Biochemist: The target is an autophagy-related protein: MAKSSFKLEHPLERRQAESGRIREKYPDRVPVIVEKAERSDIPDIDKKKYLVPSDLTVVQFVYVVRKRIKLSAEKAIFVFVKNTLPPTAALMSAIYEENKDEDGFLYMTYSGENTFGSP

The starting binder is a nanobody, numbered sequentially: AVQLQASGGGFVQPGGSLRLSCAASGFTVSDNSMGWFRQAPGKEREFVSSIISVINYINYADSVKGRFTISRDNSKNTVYLQMNSLRAEDTATYYCAKVEPFSTDEDDYYWGQGTQVTVSS

In silico complex, binder last:
Amino acid sequence: MAKSSFKLEHPLERRQAESGRIREKYPDRVPVIVEKAERSDIPDIDKKKYLVPSDLTVVQFVYVVRKRIKLSAEKAIFVFVKNTLPPTAALMSAIYEENKDEDGFLYMTYSGENTFGSP
Amino acid sequence: AVQLQASGGGFVQPGGSLRLSCAASGFTVSDNSMGWFRQAPGKEREFVSSIISVINYINYADSVKGRFTISRDNSKNTVYLQMNSLRAEDTATYYCAKVEPFSTDEDDYYWGQGTQVTVSS
Repeated sequence: MAKSSFKLEHPLERRQAESGRIREKYPDRVPVIVEKAERSDIPDIDKKKYLVPSDLTVVQFVYVVRKRIKLSAEKAIFVFVKNTLPPTAALMSAIYEENKDEDGFLYMTYSGENTFGSP
Repeated sequence: AVQLQASGGGFVQPGGSLRLSCAASGFTVSDNSMGWFRQAPGKEREFVSSIISVINYINYADSVKGRFTISRDNSKNTVYLQMNSLRAEDTATYYCAKVEPFSTDEDDYYWGQGTQVTVSS
């Protein structure tokens, strides 16, 4: 399991309360935490928490992350869920329901390398 | 400097239509994400519609789906909100904004001045 700075900075009870509040207020969105993979030299992301529309596809969200970190067009980005690349055509809502953490957030990790956890 | 000028508001009867315009300067509408928000007296500002240019994604609040249409004219650097089948509950000050995709942190947005829409008999 990748270590999450969001999980380290926020106790479980507060993370659960926040995700619960989000799901109640925005039932058509899913709460997602996006973090850089350890040991990747891809640019850092300045905002980790996203409220993603349920009907957005994985590939669409990856483009949004790509733009947020200002990654040049020739550089690759890979976005992982539980150390696996999700299907790019899948809906974010489907990925969320299958992979949400006990705190109610979906955790996604991005890297410049197609091998999660590899130096 | 980023500037946004919203216009096109007015008085309209229920069932009527209005088109709001948001002229932008200091950035290119085609390269950025834009949104419409509204605030009725005594209520918090609420999301109406957005267009996320990098993925060509358009979103609407449930309360306006099927009645409102967001669009843009890149040659005029302008975003539009076509409002049809207007109801009394649509009465509000409408704001356009340059937005950050999928964020609720409005401190990162650039806001235009509002334009008043009043739906009344």

Structural biologist: Every structure and every shift in binding here is a prediction, not a measurement.

Biochemist: What do V54I, Y57F and Y109F do to the nanobody?

Structural biologist: Together they are predicted to boost binding, and this candidate becomes the template. In CDR2, the larger I54 rests against the target's helical Y63, V64 and K67, which valine only grazes. F57 gives up tyrosine's hydrogen bond to target D55 but lies against P53, D55 and L56. Binder position 109 makes no lasting contact either way. Fuller hydrophobic packing may explain the gain, though no single change can take the credit.

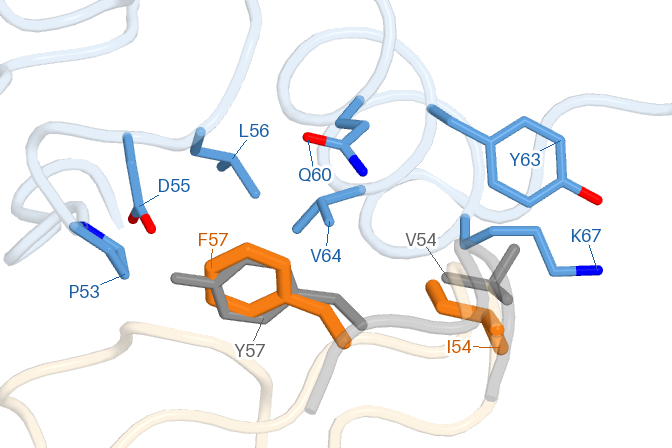
Y57F and V54I near target P53, D55, Y63 and V64, with old side chains gray, new ones orange and target residues blue. In every panel, a dashed line is a polar contact in that particular model; a bond that most other predictions lack is treated as absent in the text.

Biochemist: How about I54V, V99I and F102L?

Structural biologist: Computed binding goes down, so the template stays. In CDR3, L102 keeps the backbone hydrogen bond to target L51 but no longer reaches L56. V54 loses target V64, and binder position 99 stays out of the interface. Both smaller side chains plausibly leave hydrophobic surface uncovered.

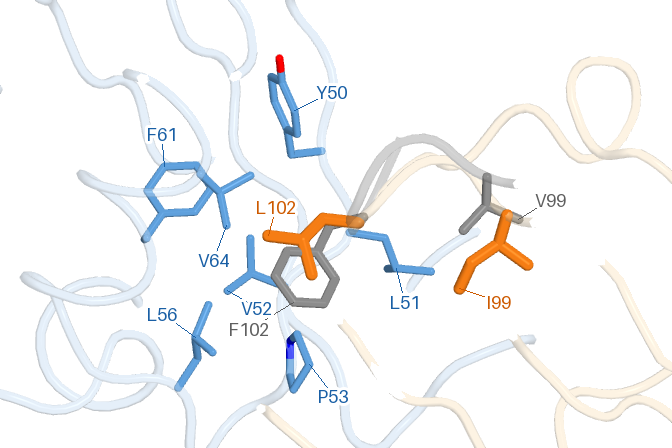
F102L and V99I, with target L51, P53, L56, F61 and V64.

Biochemist: And F57I alone?

Structural biologist: It is predicted to be severely damaging. No reliable bound arrangement emerges, so I can only infer that a branched side chain cannot replace the flat ring against target P53 and L56.

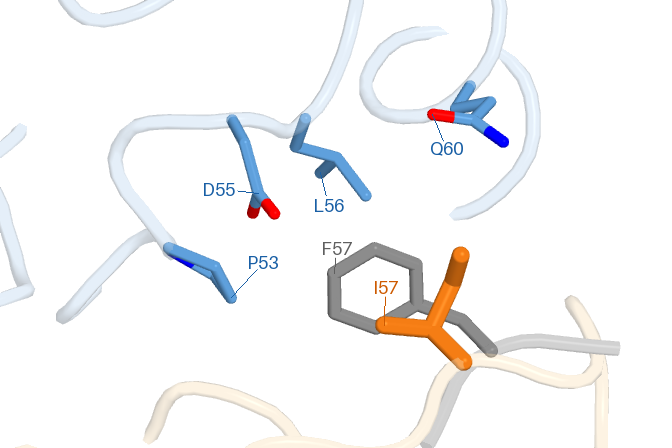
F57I beside target P53, D55, L56 and Q60.

Biochemist: What comes of F102L, S103L and D108E?

Structural biologist: This candidate underperforms badly in silico. L103 gains packing against target Y26 and R29, and E108 forms a salt bridge with target K47 where aspartate pairs with R68. L102 again loses target L56, though it picks up Y50. Removing the ring may outweigh the new contacts, but the changes cannot be separated.

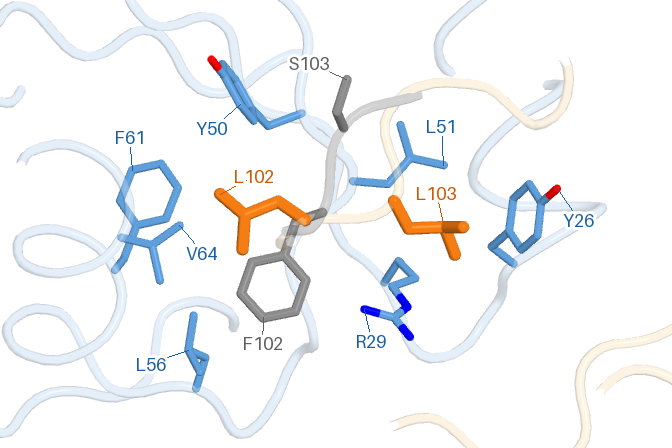
F102L and S103L among target Y26, R29, Y50, L56 and F61.

Biochemist: What does S103Y do by itself?

Structural biologist: It is predicted to diminish binding. Serine skims target K49 and Y50, and tyrosine only brushes L51, while binder P101 loses its packing against target V64. The extra bulk seems to buy little.

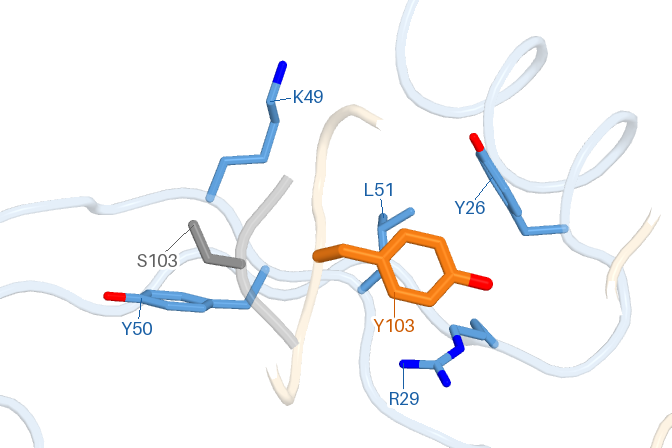
S103Y near target K49, Y50 and L51.

Biochemist: How do F57Y, S103E and D108W fare?

Structural biologist: Computed binding goes down sharply. Y57 regains the hydrogen bond to target D55, and E103 takes over the contacts with target K47 and R68 that W108 largely abandons. Binder N59, however, loses its hydrogen bond to target R29. These exchanges do not single out a cause.

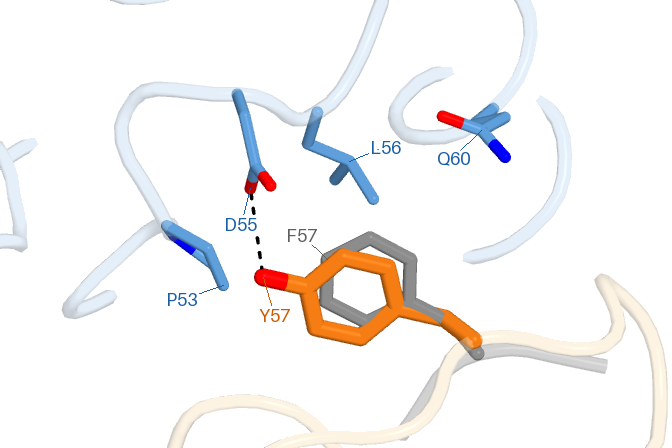
F57Y beside target P53, D55 and L56.

Biochemist: And D108S?

Structural biologist: That is predicted to be advantageous, and it joins the template. Aspartate lies against target K47 and forms a salt bridge with R68, whereas serine has no persistent partner. The contacts do not explain the gain, although an exposed salt bridge often barely repays the cost of shedding water.

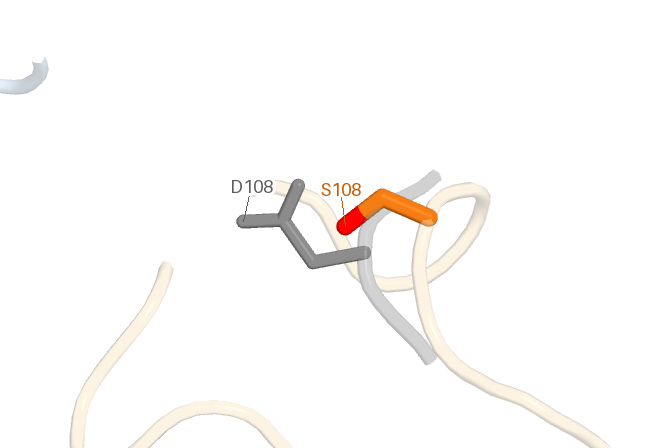
D108S, with the old binder laid onto the new pose and no target residue near enough to draw.

Biochemist: What if I54V, F57Y and F109Y restore those starting residues?

Structural biologist: The reversal is predicted to be strongly damaging. V54 keeps target K67 but loses Y63 and V64, while Y57 recovers its hydrogen bond to target D55. Binder position 109 still has no steady partner. The polar contact apparently cannot make up for the thinner packing.

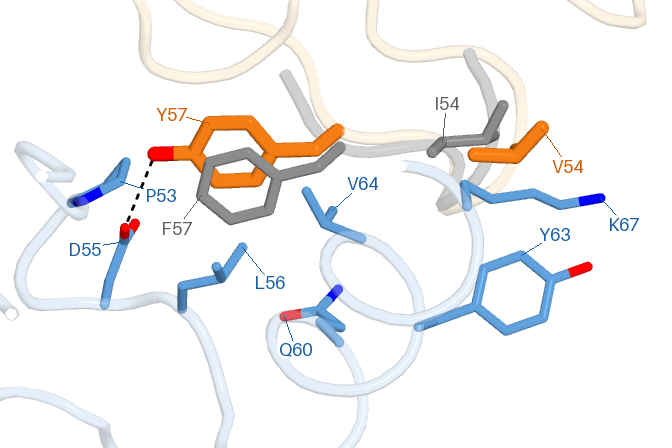
F57Y and I54V, with target D55, Y63, V64 and K67.

Biochemist: What happens with F57N?

Structural biologist: Computed binding falls steeply. Asparagine retains target L56 but lets go of P53 and D55, and binder I54 slips off target Y63. A small polar amide probably covers this patch too poorly.

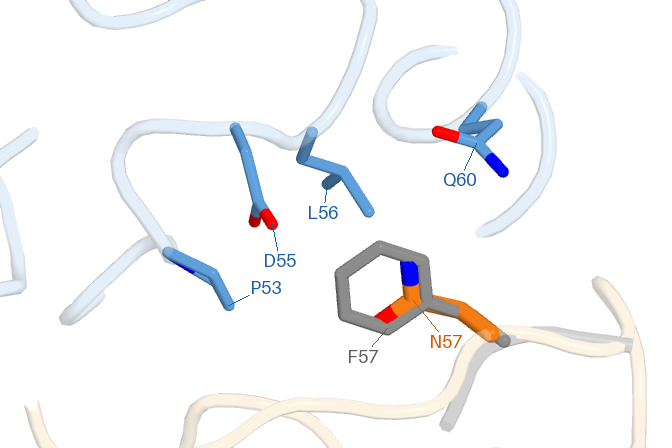
F57N near target P53, D55 and L56.

Biochemist: And I54V and F57Y combined with S108D?

Structural biologist: The candidate underperforms the template in silico. D108 restores the salt bridge to target R68 and Y57 the hydrogen bond to target D55, yet V54 only grazes the target helix. Again, added polar contacts do not seem to offset looser packing.

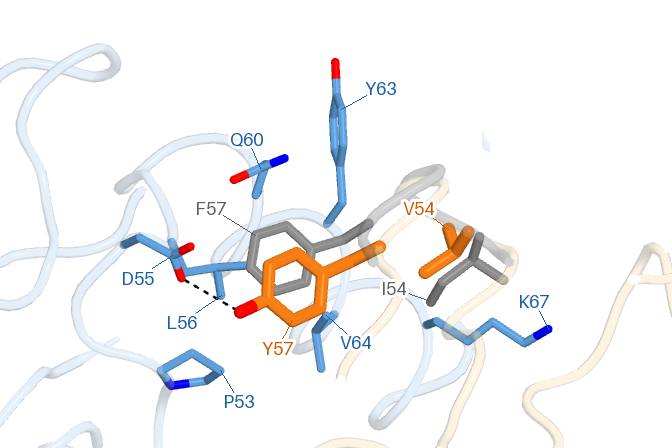
F57Y and I54V near target P53, D55, Y63 and V64.

Biochemist: What about E100H, F102W and E106I?

Structural biologist: They are predicted to diminish binding greatly, leaving no trustworthy model of the complex. In the template, E100 pairs with target R68, F102 sits among target P53, L56, F61 and V64, and E106 just brushes target Y26. Losing the charge pair or overfilling the hydrophobic site could each be responsible.

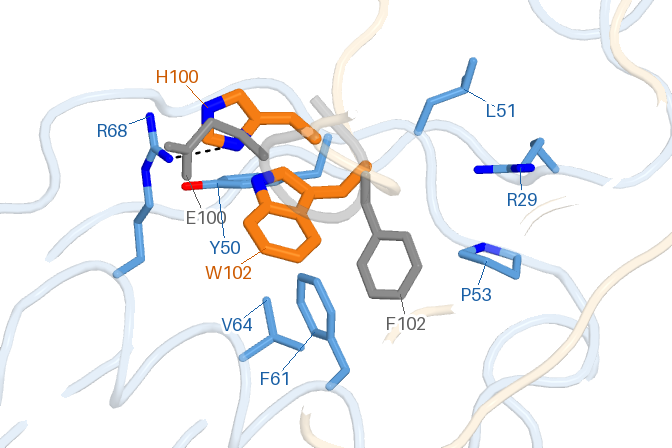
F102W and E100H, with target L51, P53, F61, V64 and R68.

Biochemist: How does F57S do?

Structural biologist: It underperforms by a wide margin in silico, with no dependable placement on the target. Like isoleucine and asparagine, serine presumably lacks the broad face needed to cover target P53 and L56.

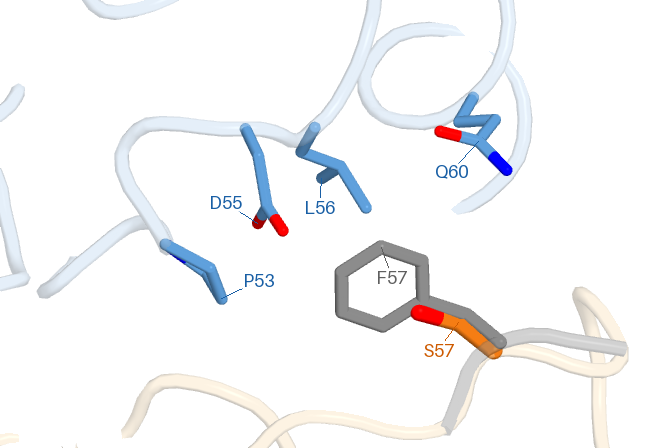
F57S beside target P53, D55, L56 and Q60.

Biochemist: And I55V?

Structural biologist: Computed binding goes down. Isoleucine spans Q60, Y63 and V64 on the target helix, while valine, a carbon shorter, misses V64. Binder F102 also loses target F61, so the longer side chain may help seat the neighbouring loop.

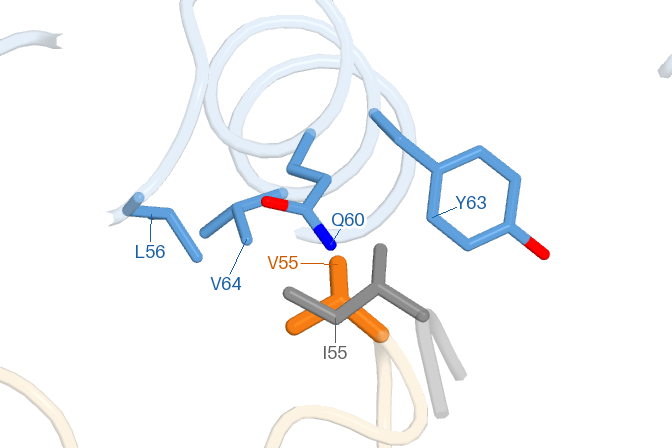
I55V near target Q60, Y63 and V64.

Biochemist: What follows from I54A, P101D and T104I?

Structural biologist: The combination is predicted to be damaging. I104 adds target Y50 to its contacts with K49 and L51, and D101 gains a backbone hydrogen bond with target R68. A54, though, loses target Y63 and V64. That loss is a plausible cause, as is giving up proline's rigidity.

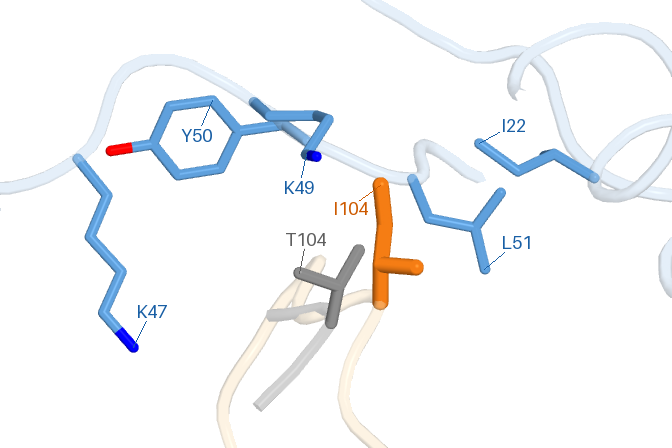
T104I beside target K49, Y50 and L51.

Biochemist: What is the effect of F102V?

Structural biologist: It is predicted to diminish binding drastically, and the nanobody finds no convincing position. This change isolates binder position 102. Valine is probably too short to fill the space that phenylalanine occupies among target P53, L56, F61 and V64.

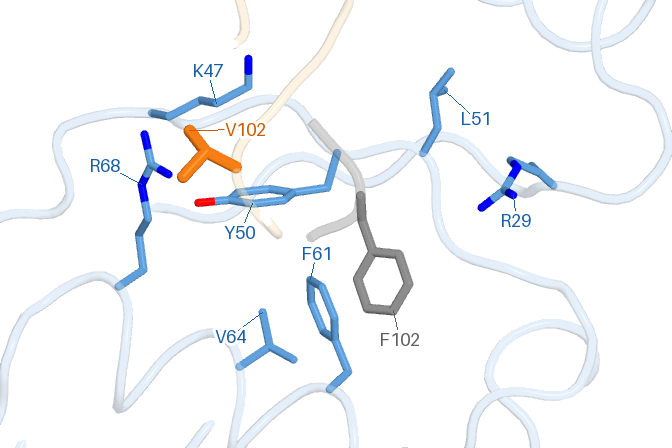
F102V laid onto the earlier design's pose, with target L51, F61 and V64.

Biochemist: How does S103Y fare now that the template carries S108?

Structural biologist: It again underperforms in silico. Here serine has no stable contact, whereas tyrosine nestles against target Y26, R29 and L51 and forms a backbone hydrogen bond with L51. Those added contacts leave the decline unexplained.

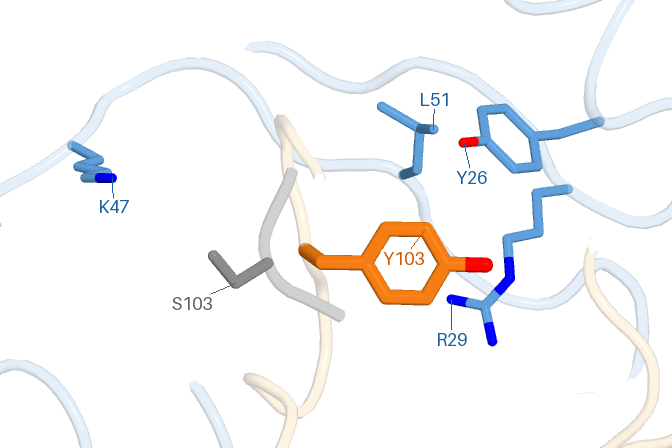
S103Y among target Y26, R29, K47 and L51.

Biochemist: And N59Y?

Structural biologist: Computed binding goes up, and the change is kept. In CDR2, asparagine hydrogen-bonds to target R29 and touches P53, while tyrosine lies against both. An aromatic face suits arginine's flat guanidinium group and proline's ring, which may outweigh the lost hydrogen bond. Elsewhere, binder D105 gains packing against target K47, while binder F57 and T104 lose target D55 and L51, respectively.

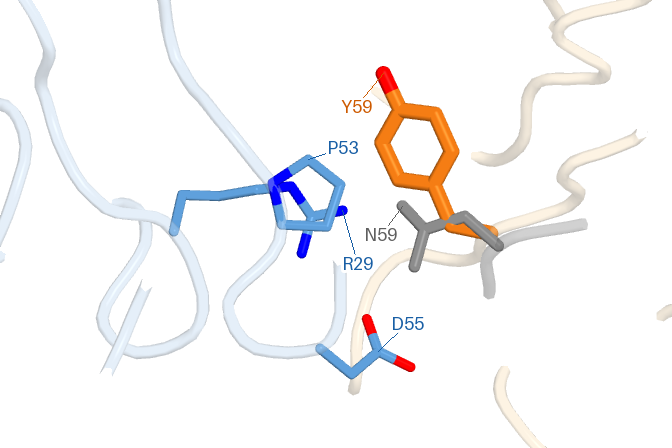
N59Y beside target R29, P53 and D55.

Biochemist: Which design comes out best overall?

Structural biologist: The one carrying V54I, Y57F, N59Y, D108S and Y109F, which far outperforms the starting nanobody in silico: AVQLQASGGGFVQPGGSLRLSCAASGFTVSDNSMGWFRQAPGKEREFVSSIISIINFIYYADSVKGRFTISRDNSKNTVYLQMNSLRAEDTATYYCAKVEPFSTDEDSFYWGQGTQVTVSS

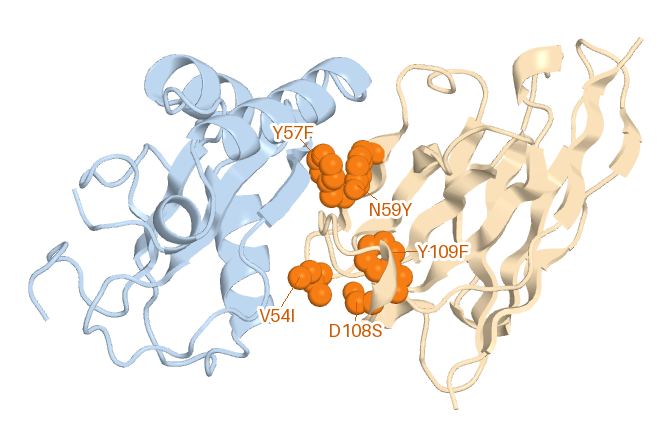
The final complex, with the target pale blue, the binder pale orange and side chains that differ from the start as orange spheres.

Biochemist: So what does this target want from a binder?

Structural biologist: The predictions favor close hydrophobic cover from CDR2 and CDR3. Binder F102 fills the site formed by target P53, L56, F61 and V64 while pairing its backbone with target L51. Isoleucines at binder positions 54 and 55 cover the target helix around Y63 and V64. Phenylalanine at binder position 57 covers target P53 and L56, and tyrosine at 59 extends that aromatic surface to target R29. Around this core, binder E44, E100 and D105 pair with target K25, R68 and K47, respectively, though no candidate isolates their value.

On the binder, the predictions also favor serine over aspartate at 108 and over tyrosine at 103. They argue against shortening 54 or 55, removing the ring at 57 or 102, and giving up core packing for extra hydrogen bonds or salt bridges.